Biochemist: A phenylalanine sits on one strand of our target, a DUF1036 domain-containing protein from Actinomycetota. What does the surface around it want from a 67-residue minibinder?

The target sequence is: MAVYVRNDGNARIYFALAYHYPNCPDGENWAKKGWWQIPPGGTVTVRGGASNGARYFWYGETDTGLQWAGDLFTWLPTTVFDWCWPTSSSNASLRGMRRLDVPWSSVNHTLVLR

The starting binder is: DSRYSEAFDRIIRATRDLLAKHGKNPSSAALRELFKQLDAIEAGLSDEEKRELSRRLREHNEAALED

The predicted pose of the binder on its target:
């Protein structure tokens, strides 16, 4: 059981994921991690284990300026990170994440970006 | 009346306007323009104001982040 992200586009994708993480050190129950880099035609695994029936938030951008975003705001840095949801740094910018719901019936779930 | 409160209002208004115009899946050009506006708003804030903005935004997002 896993969540995959597949890049069906023609540019490299930088992908970030937020997921439920009980007792993150800042007193929050959500973590955020990035950047998975996904070349054109590539696929990465962003969650393993018991990933079905869960809610995630995600954000993606390409090196050509294409973006996938929503209205769940958090700070995302320009470098690789593994943070609690409210964490920021001097090189972080405010970005909105999208919601992803993975059904209980999913064996594997693939988010396709184009 | 604080700068972070003004920033919060600007962020929410800009996002609401974008979603009203483009729906839940705005074009990349529309998103790029939104994030230019957010970057400009953020650049005017001190570290303390950014922390307060983050708290306010978390409250706004509360239902989506609580389970």
């Amino acid at each position: 059981m896993a969540v995959y992200v597949r890049n069906d586009g023609n540019a490299r994708i930088y992908f970030a994921l937020a997921y439920h993480y009980p007792n993150c050190p800042d007193g929050e129950n959500w973590a955020k991690k990035g950047w998975w880099q996904i070349p054109p035609g590539g696929t990465v695994t962003v969650r393993g284990g018991a990933s079905n029936g869960a809610r995630y938030f995600w954000y993606g951008e390409t090196d050509t300026g294409l973006q996938w975003a929503g209205d769940l705001f958090t700070w995302l840095p320009t470098t690789v990170f593994d943070w609690c949801w409210p964490t920021s740094s001097s090189n972080a910018s405010l970005r909105g994440m999208r919601r992803l719901d993975v059904p209980w019936s999913s064996v594997n779930h693939t988010l396709v970006l184009r | 009346d604080s700068r972070y409160s003004e920033a919060f209002d600007r962020i929410i208004r800009a996002t609401r306007d974008l979603l009203a115009k483009h729906g839940k899946n705005p074009s990349s050009a529309a998103l790029r323009e939104l994030f230019k506006q957010l970057d400009a708003i953020e650049a005017g804030l001190s570290d303390e104001e950014k922390r307060e903005l983050s708290r306010r935004l978390r409250e706004h997002n509360e239902a989506a982040l609580e389970d």

Structural biologist: Every structure and outcome here is computed, with no experimental support. Each mutant is compared with the parent, meaning the best design so far.

Biochemist: How does mutating binder Arg32 to Gln, in helix 2, alter the interaction?

Structural biologist: The predicted interaction is essentially unaltered. Gln32 hydrogen-bonds to the backbone of target Gly65, but the starting binder cannot be placed reliably, so there are no earlier contacts to compare. Arg32 stays.

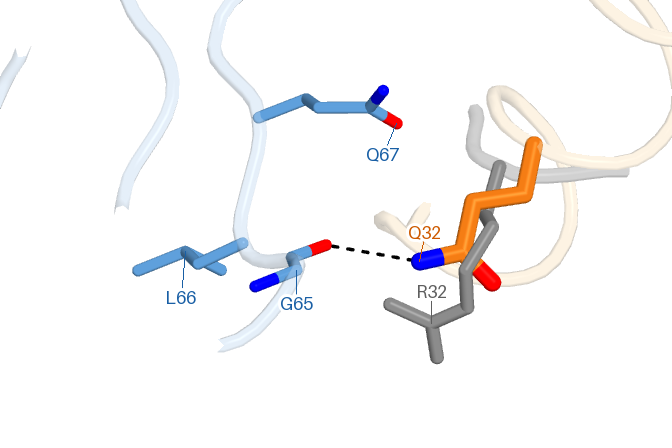
Binder Arg32 to Gln, with the old side chain gray, the new one orange, and target Gly65, Leu66 and Gln67 blue. Throughout, dashed lines are the polar contacts of just the one model drawn; only those that persist from model to model count as bonds in the text.

Biochemist: Does Phe35 to Leu, in the same helix, enhance affinity over the parent?

Structural biologist: No, predicted affinity is diminished. Neither design settles into a trustworthy position, so contacts cannot explain the difference. Phe35 is retained.

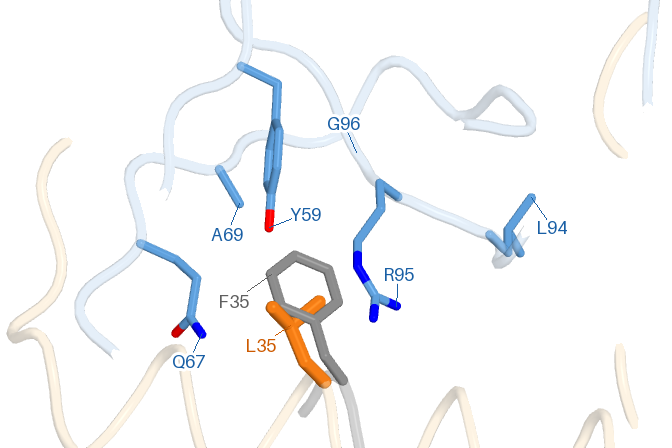
Binder Phe35 to Leu, with target Tyr59, Gln67, Ala69 and Arg95.

Biochemist: How would Leu38 to Phe, also in helix 2, change the interaction?

Structural biologist: It is predicted to strengthen it. Where the parent's placement is uncertain, this mutant rests Phe38 against target Phe73 and Leu94. A larger, aromatic side chain plausibly covers that hydrophobic patch better. This becomes the parent.

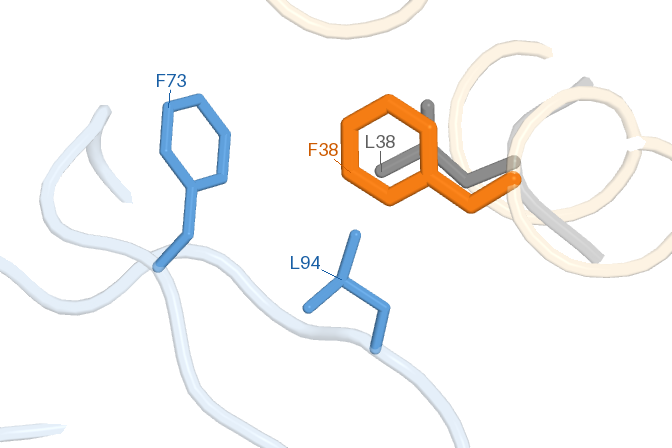
Binder Leu38 to Phe, with target Phe73 and Leu94.

Biochemist: On that background, is Phe35 to Met bad news for binding?

Structural biologist: Yes, the prediction is bad news. The parent's Phe35 lies against target Tyr59, Gln67, Ala69 and Arg95, whereas the mutant has no dependable placement. Flexible methionine may be a poor substitute for a flat ring, and Phe35 stays.

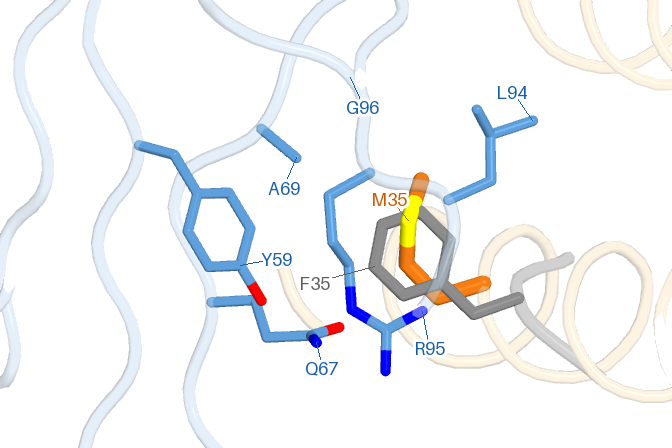
Binder Phe35 to Met, with target Tyr59, Gln67, Ala69 and Arg95.

Biochemist: What happens to binding with Leu19 to Phe, in helix 1?

Structural biologist: Predicted binding goes up greatly. Leu19 touches target Asp71, while Phe19 lies on neighbouring Gly70. Glycine leaves its backbone accessible, which may offer the ring a flat resting place. This mutation is carried forward.

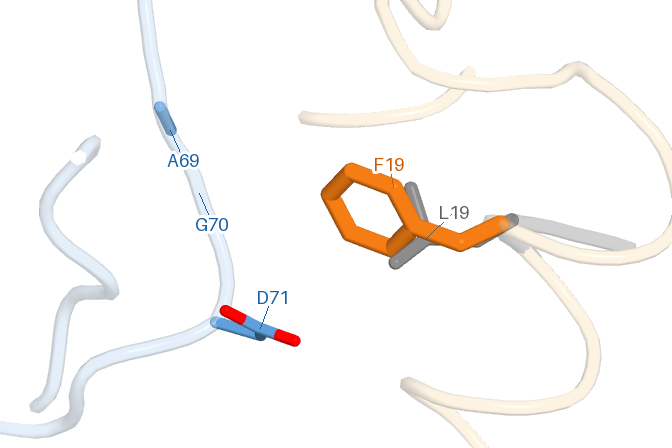
Binder Leu19 to Phe, with target Ala69, Gly70 and Asp71.

Biochemist: Is the interaction likely to be reinforced by Phe35 to Tyr?

Structural biologist: No, it is predicted to be undermined. Tyrosine keeps the contacts with target Gln67, Ala69 and Arg95 and adds a hydrogen bond to the Gly96 backbone. However, packing against target Tyr59 disappears, as does binder Asp39's salt bridge to target Arg95. Accommodating the hydroxyl may shift the helix, so the parent stands.

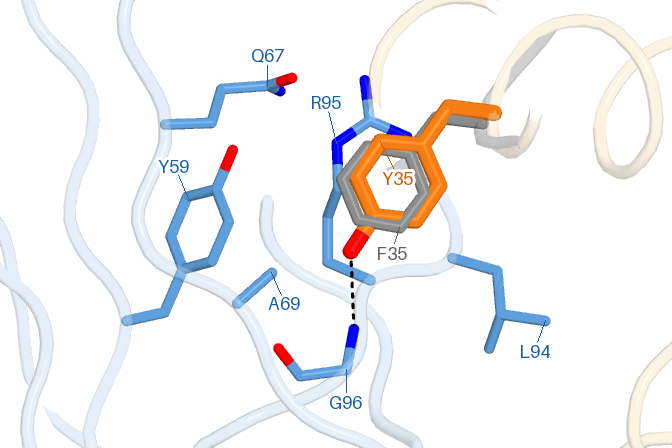
Binder Phe35 to Tyr, with target Tyr59, Arg95 and Gly96.

Biochemist: How does Phe35 to Arg alter the interaction?

Structural biologist: The modelled interaction is greatly diminished. Arginine forms a salt bridge with target Glu61 and a hydrogen bond to Gln67, but gives up the ring's contacts with Tyr59 and Ala69 and crowds positively charged Arg95. Binder Asp39 loses its bridge to that arginine, and binder His60 leaves target Phe73. Repulsion probably compounds the lost packing.

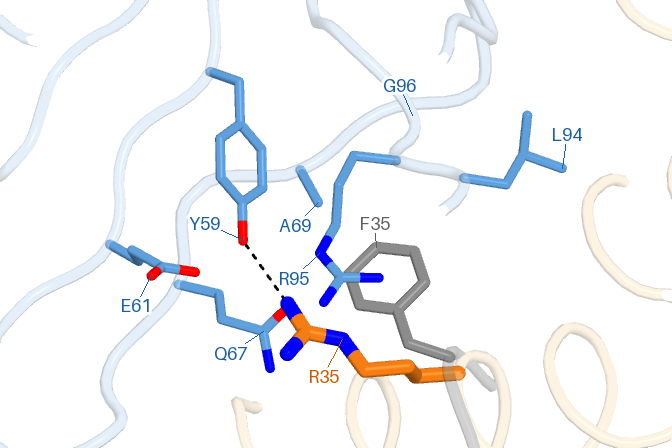
Binder Phe35 to Arg, with target Glu61, Gln67 and Arg95.

Biochemist: Does Phe19 to Tyr show enhanced affinity over the parent?

Structural biologist: No, computed affinity is diminished. The ring still covers target Gly70 and gains a hydrogen bond to the Ala69 backbone, so the contacts give no clear reason. Perhaps stripping water from the hydroxyl costs more than that bond repays.

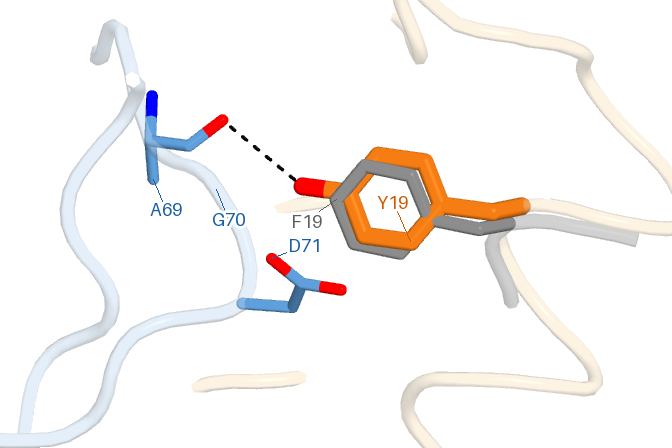
Binder Phe19 to Tyr, with target Ala69, Gly70 and Asp71.

Biochemist: How would Phe19 to Gly change things?

Structural biologist: It would sharply weaken predicted binding. Without the ring, the contact with target Gly70 vanishes, and binder Thr15 also loses target Asp71. Glycine may additionally loosen helix 1. Phe19 remains.

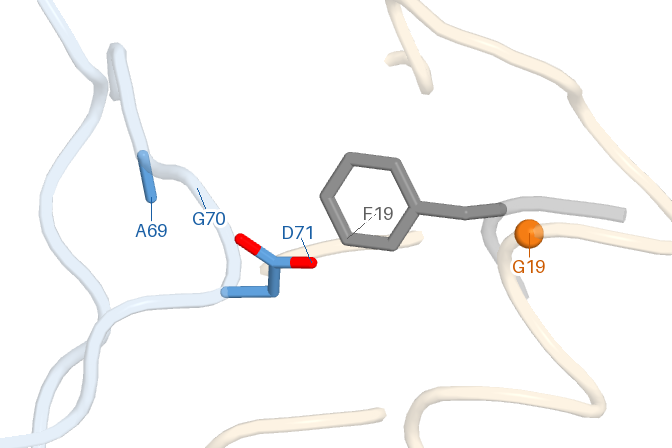
Binder Phe19 to Gly, with target Ala69, Gly70 and Asp71.

Biochemist: Is Lys24 to Gln, in the loop after helix 1, bad news?

Structural biologist: Neither good nor bad, by prediction. Both side chains only graze target Arg98, which may be why removing the positive charge matters little. The parent is unchanged.

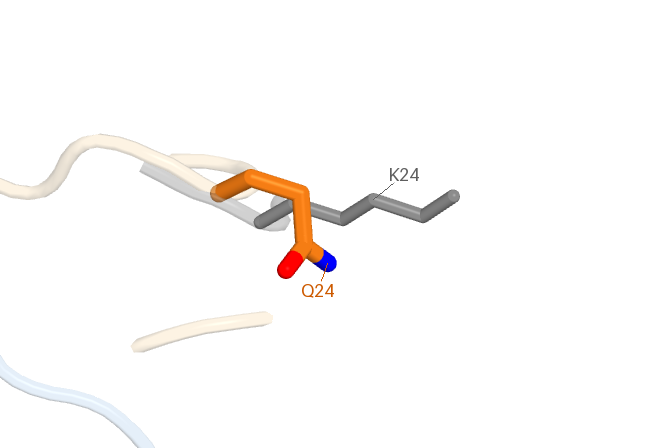
Binder Lys24 to Gln, with no target residue near enough to draw.

Biochemist: What happens with Leu65 to Val, in the binder's tail?

Structural biologist: Binding is expected to go down. Leu65 contacts target Trp30 and Phe57. Valine keeps Phe57 and the backbone hydrogen bond to target Arg55, but seems too short to reach Trp30. The bridge from binder Asp39 to target Arg95 also goes. Leu65 stays.

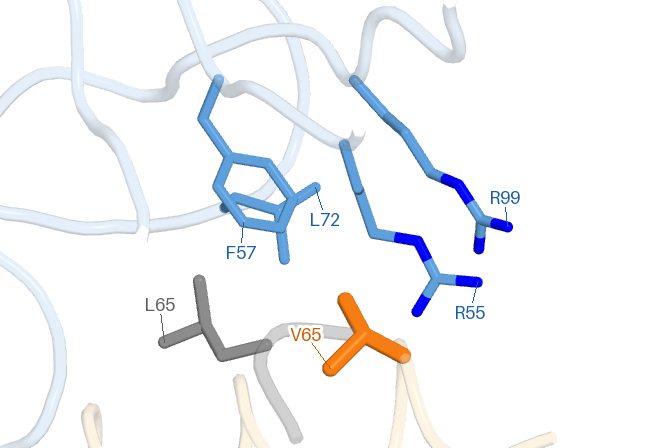
Binder Leu65 to Val, the old binder overlaid on the new pose, with target Arg55, Phe57, Leu72 and Arg99.

Biochemist: Is Ala63 to Pro, in the same tail, likely to reinforce the interaction?

Structural biologist: Yes, it is predicted to be reinforced. Neither residue holds a consistent target contact in this comparison, so contacts don't explain it. Proline restricts the backbone and might favor a useful tail shape. This is the new parent.

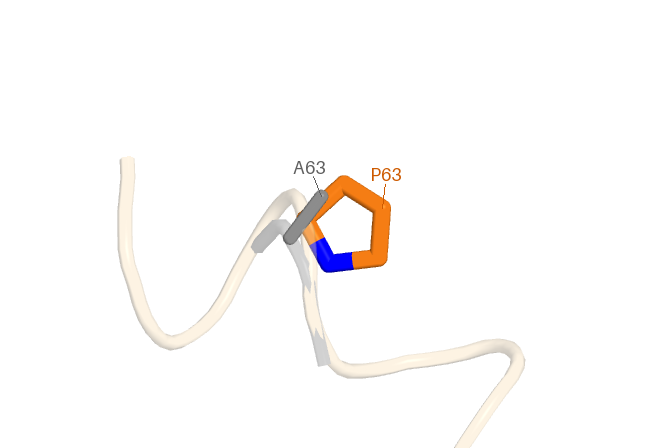
Binder Ala63 to Pro, with no target residue near enough to draw.

Biochemist: How does Leu57 to Trp, in helix 3, alter the interaction?

Structural biologist: The predicted interaction is severely diminished. Leu57 nestles against target Phe73 and Leu94, but with tryptophan the binder has no reliable position. The bulky indole probably overfills a patch shared with binder Phe38, and leucine is kept.

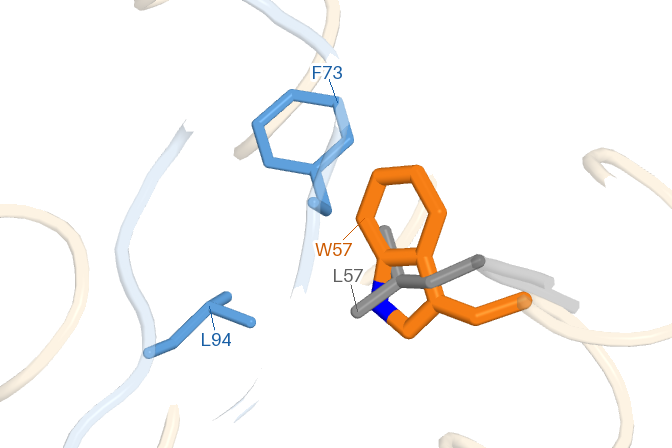
Binder Leu57 to Trp, the mutant overlaid on the parent's pose, with target Phe73 and Leu94.

Biochemist: Does Leu31 to Val, in helix 2, enhance affinity?

Structural biologist: No, modelled affinity is diminished. Leucine spans target Gln67 and Ala69, while valine reaches only Gln67, and binder Ser28 loses its hydrogen bond to that residue's backbone. A new contact between binder Arg58 and target Glu28 apparently fails to offset the shorter reach. Leu31 stays.

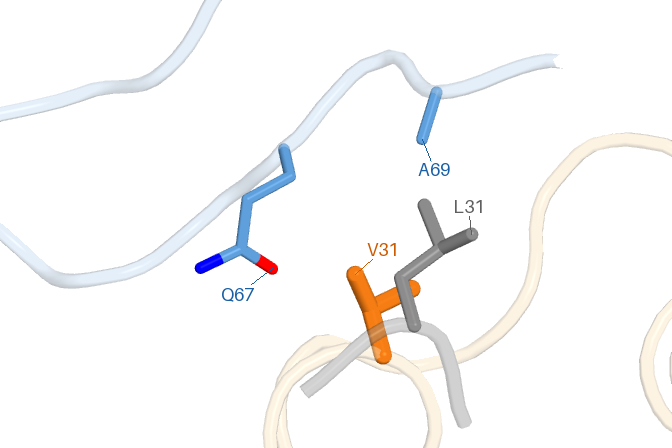
Binder Leu31 to Val, with target Gln67 and Ala69.

Biochemist: How would Ala64 to Trp, in the tail, change the interaction?

Structural biologist: It is expected to weaken it greatly. Both residues touch target Leu72 and hydrogen-bond through their backbone to Arg55, but tryptophan trades target Phe57 for Arg99. Binder Asp67 loses its packing and salt bridge with Arg99, although binder Ser54 gains packing on target Trp75. The indole may displace a useful charge pair, and Ala64 is retained.

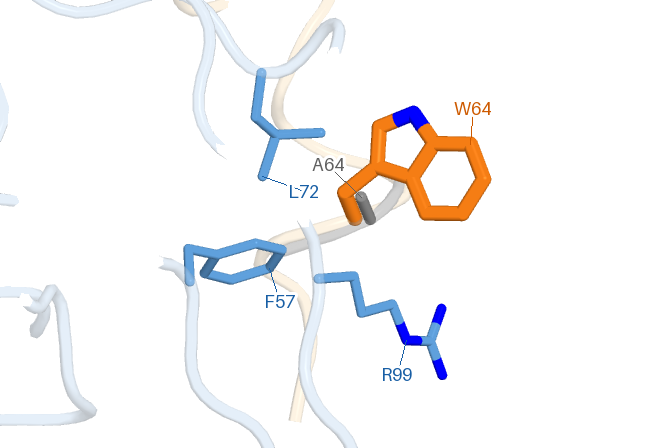
Binder Ala64 to Trp, with target Phe57, Leu72 and Arg99.

Biochemist: Is Ser54 to Lys, in helix 3, bad news?

Structural biologist: No, the prediction is good news. Serine hydrogen-bonds to target Trp75, whereas lysine lies against it and hydrogen-bonds to the Pro86 backbone. Its long chain plausibly suits both jobs. Binder Glu42 and Leu57 also gain contacts with Trp75, and binder Arg58 with Pro86. In exchange, binder Ala64 leaves target Phe57 and Leu72, and binder Leu65 loses its backbone bond to target Arg55. Lys54 is carried forward.

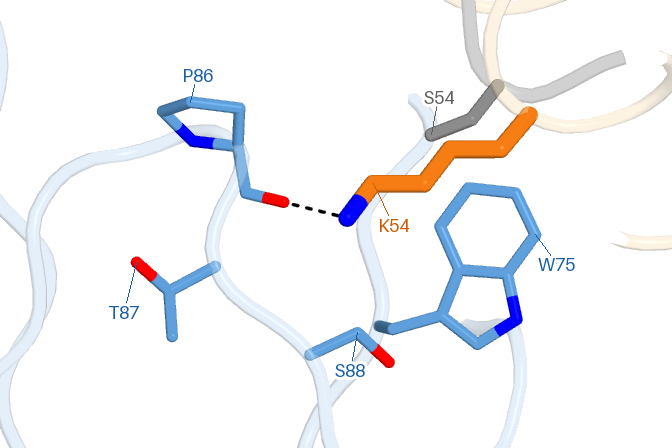
Binder Ser54 to Lys, with target Trp75, Pro86, Thr87 and Ser88.

Biochemist: What happens with Glu62 to Arg, just past helix 3?

Structural biologist: Predicted binding goes down. Glutamate merely brushes target Leu72 and arginine makes no lasting contact, so the effect looks indirect. Binder Asp39 loses its bridge to target Arg95, and binder Pro63 its backbone bond to target Trp30. The hydrogen bond to target Asp71 passes from binder Asn61 to His60. New packing by binder Arg58 on target Glu28 and binder Asn61 on target Phe73 seemingly cannot compensate. Glu62 stays.

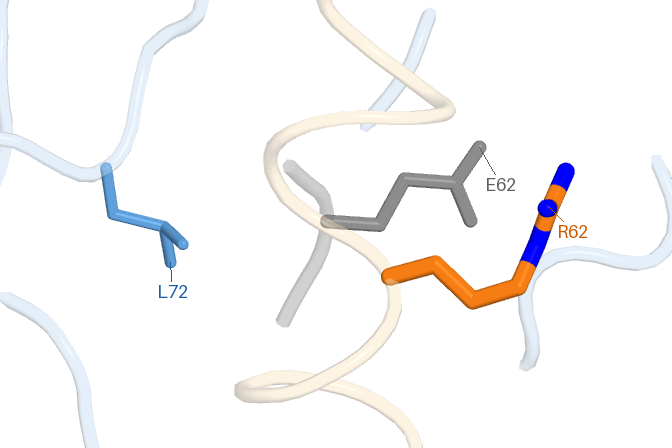
Binder Glu62 to Arg, with target Leu72.

Biochemist: Is Gly44 to Ala, in helix 2, likely to reinforce the interaction?

Structural biologist: No, the prediction leaves it about as is. Alanine generally suits helices better, but neither residue steadily engages the target. The parent keeps glycine.

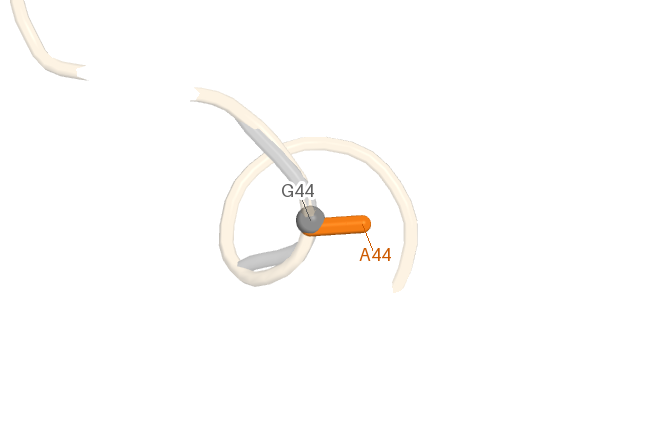
Binder Gly44 to Ala, with no target residue near enough to draw.

Biochemist: How does Asn25 to Tyr, in the loop after helix 1, alter the interaction?

Structural biologist: The computed interaction is greatly diminished. Asparagine hydrogen-bonds to target Arg98, while tyrosine only leans on it. The tail also rearranges: binder Asn61 swaps its bond to target Asp71 for packing on Phe73, and binder Pro63 loses target Trp30, although binder Ala64 and Leu65 gain contacts with target Phe57 and Trp30, respectively. The small polar residue may help set the binder's overall position, and it stays.

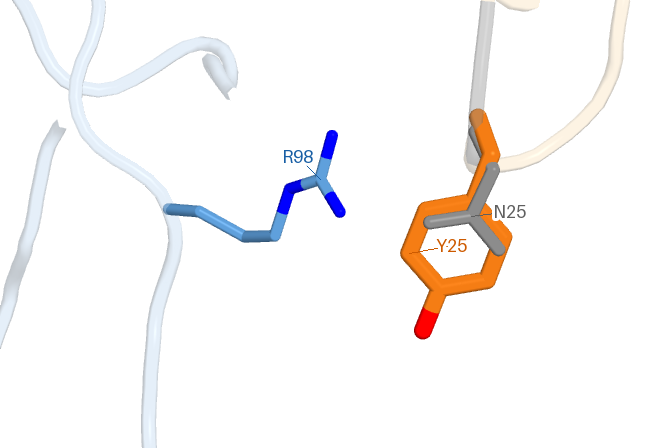
Binder Asn25 to Tyr, with target Arg98.

Biochemist: Which design comes out best overall?

Structural biologist: The one combining Leu38 to Phe, Leu19 to Phe, Ala63 to Pro and Ser54 to Lys. Its interface is confidently modelled, and its predicted binding is far better than the starting binder's.

Its sequence is: DSRYSEAFDRIIRATRDLFAKHGKNPSSAALRELFKQFDAIEAGLSDEEKRELKRRLREHNEPALED

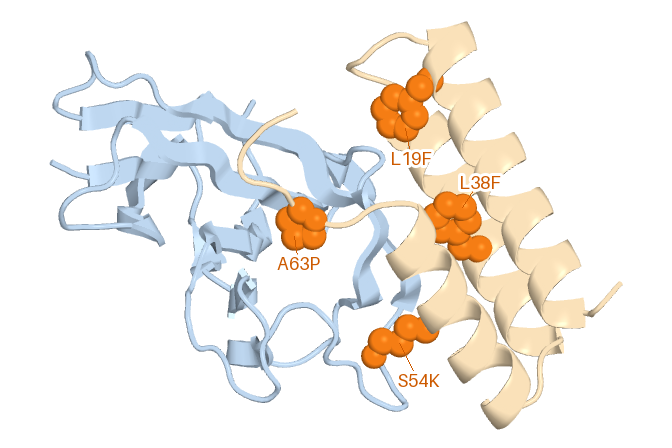
The final complex, with the target pale blue, the binder pale orange, and side chains that differ from the start as orange spheres.

Biochemist: So what does this target want from a binder?

Structural biologist: The predictions favor hydrophobic cover for target Phe73 and Leu94, supplied by binder Phe38, Leu57 and Ile11. They also favor plain phenyl rings at binder position 19, over target Gly70, and position 35, against target Gln67, Ala69 and Arg95. Phenylalanine beats every alternative tried at both. Binder positions 31 and 65 prefer leucine's reach to valine's, position 54 suits lysine beside target Trp75, and position 63 suits proline, which in the final model contacts target Trp30, Phe57, Leu72 and Trp85.

Around that packing, the target's arginines take polar partners: Arg98 pairs with binder Asn25, Arg95 with binder Asp39, and Arg55 and Arg99 with binder Asp67. On the binder, the predictions argue against tryptophan at 57 or 64, tyrosine at 19, 25 or 35, arginine at 35 or 62, and glycine at 19. They also caution against gaining a hydrogen bond or salt bridge at the expense of a well-seated ring.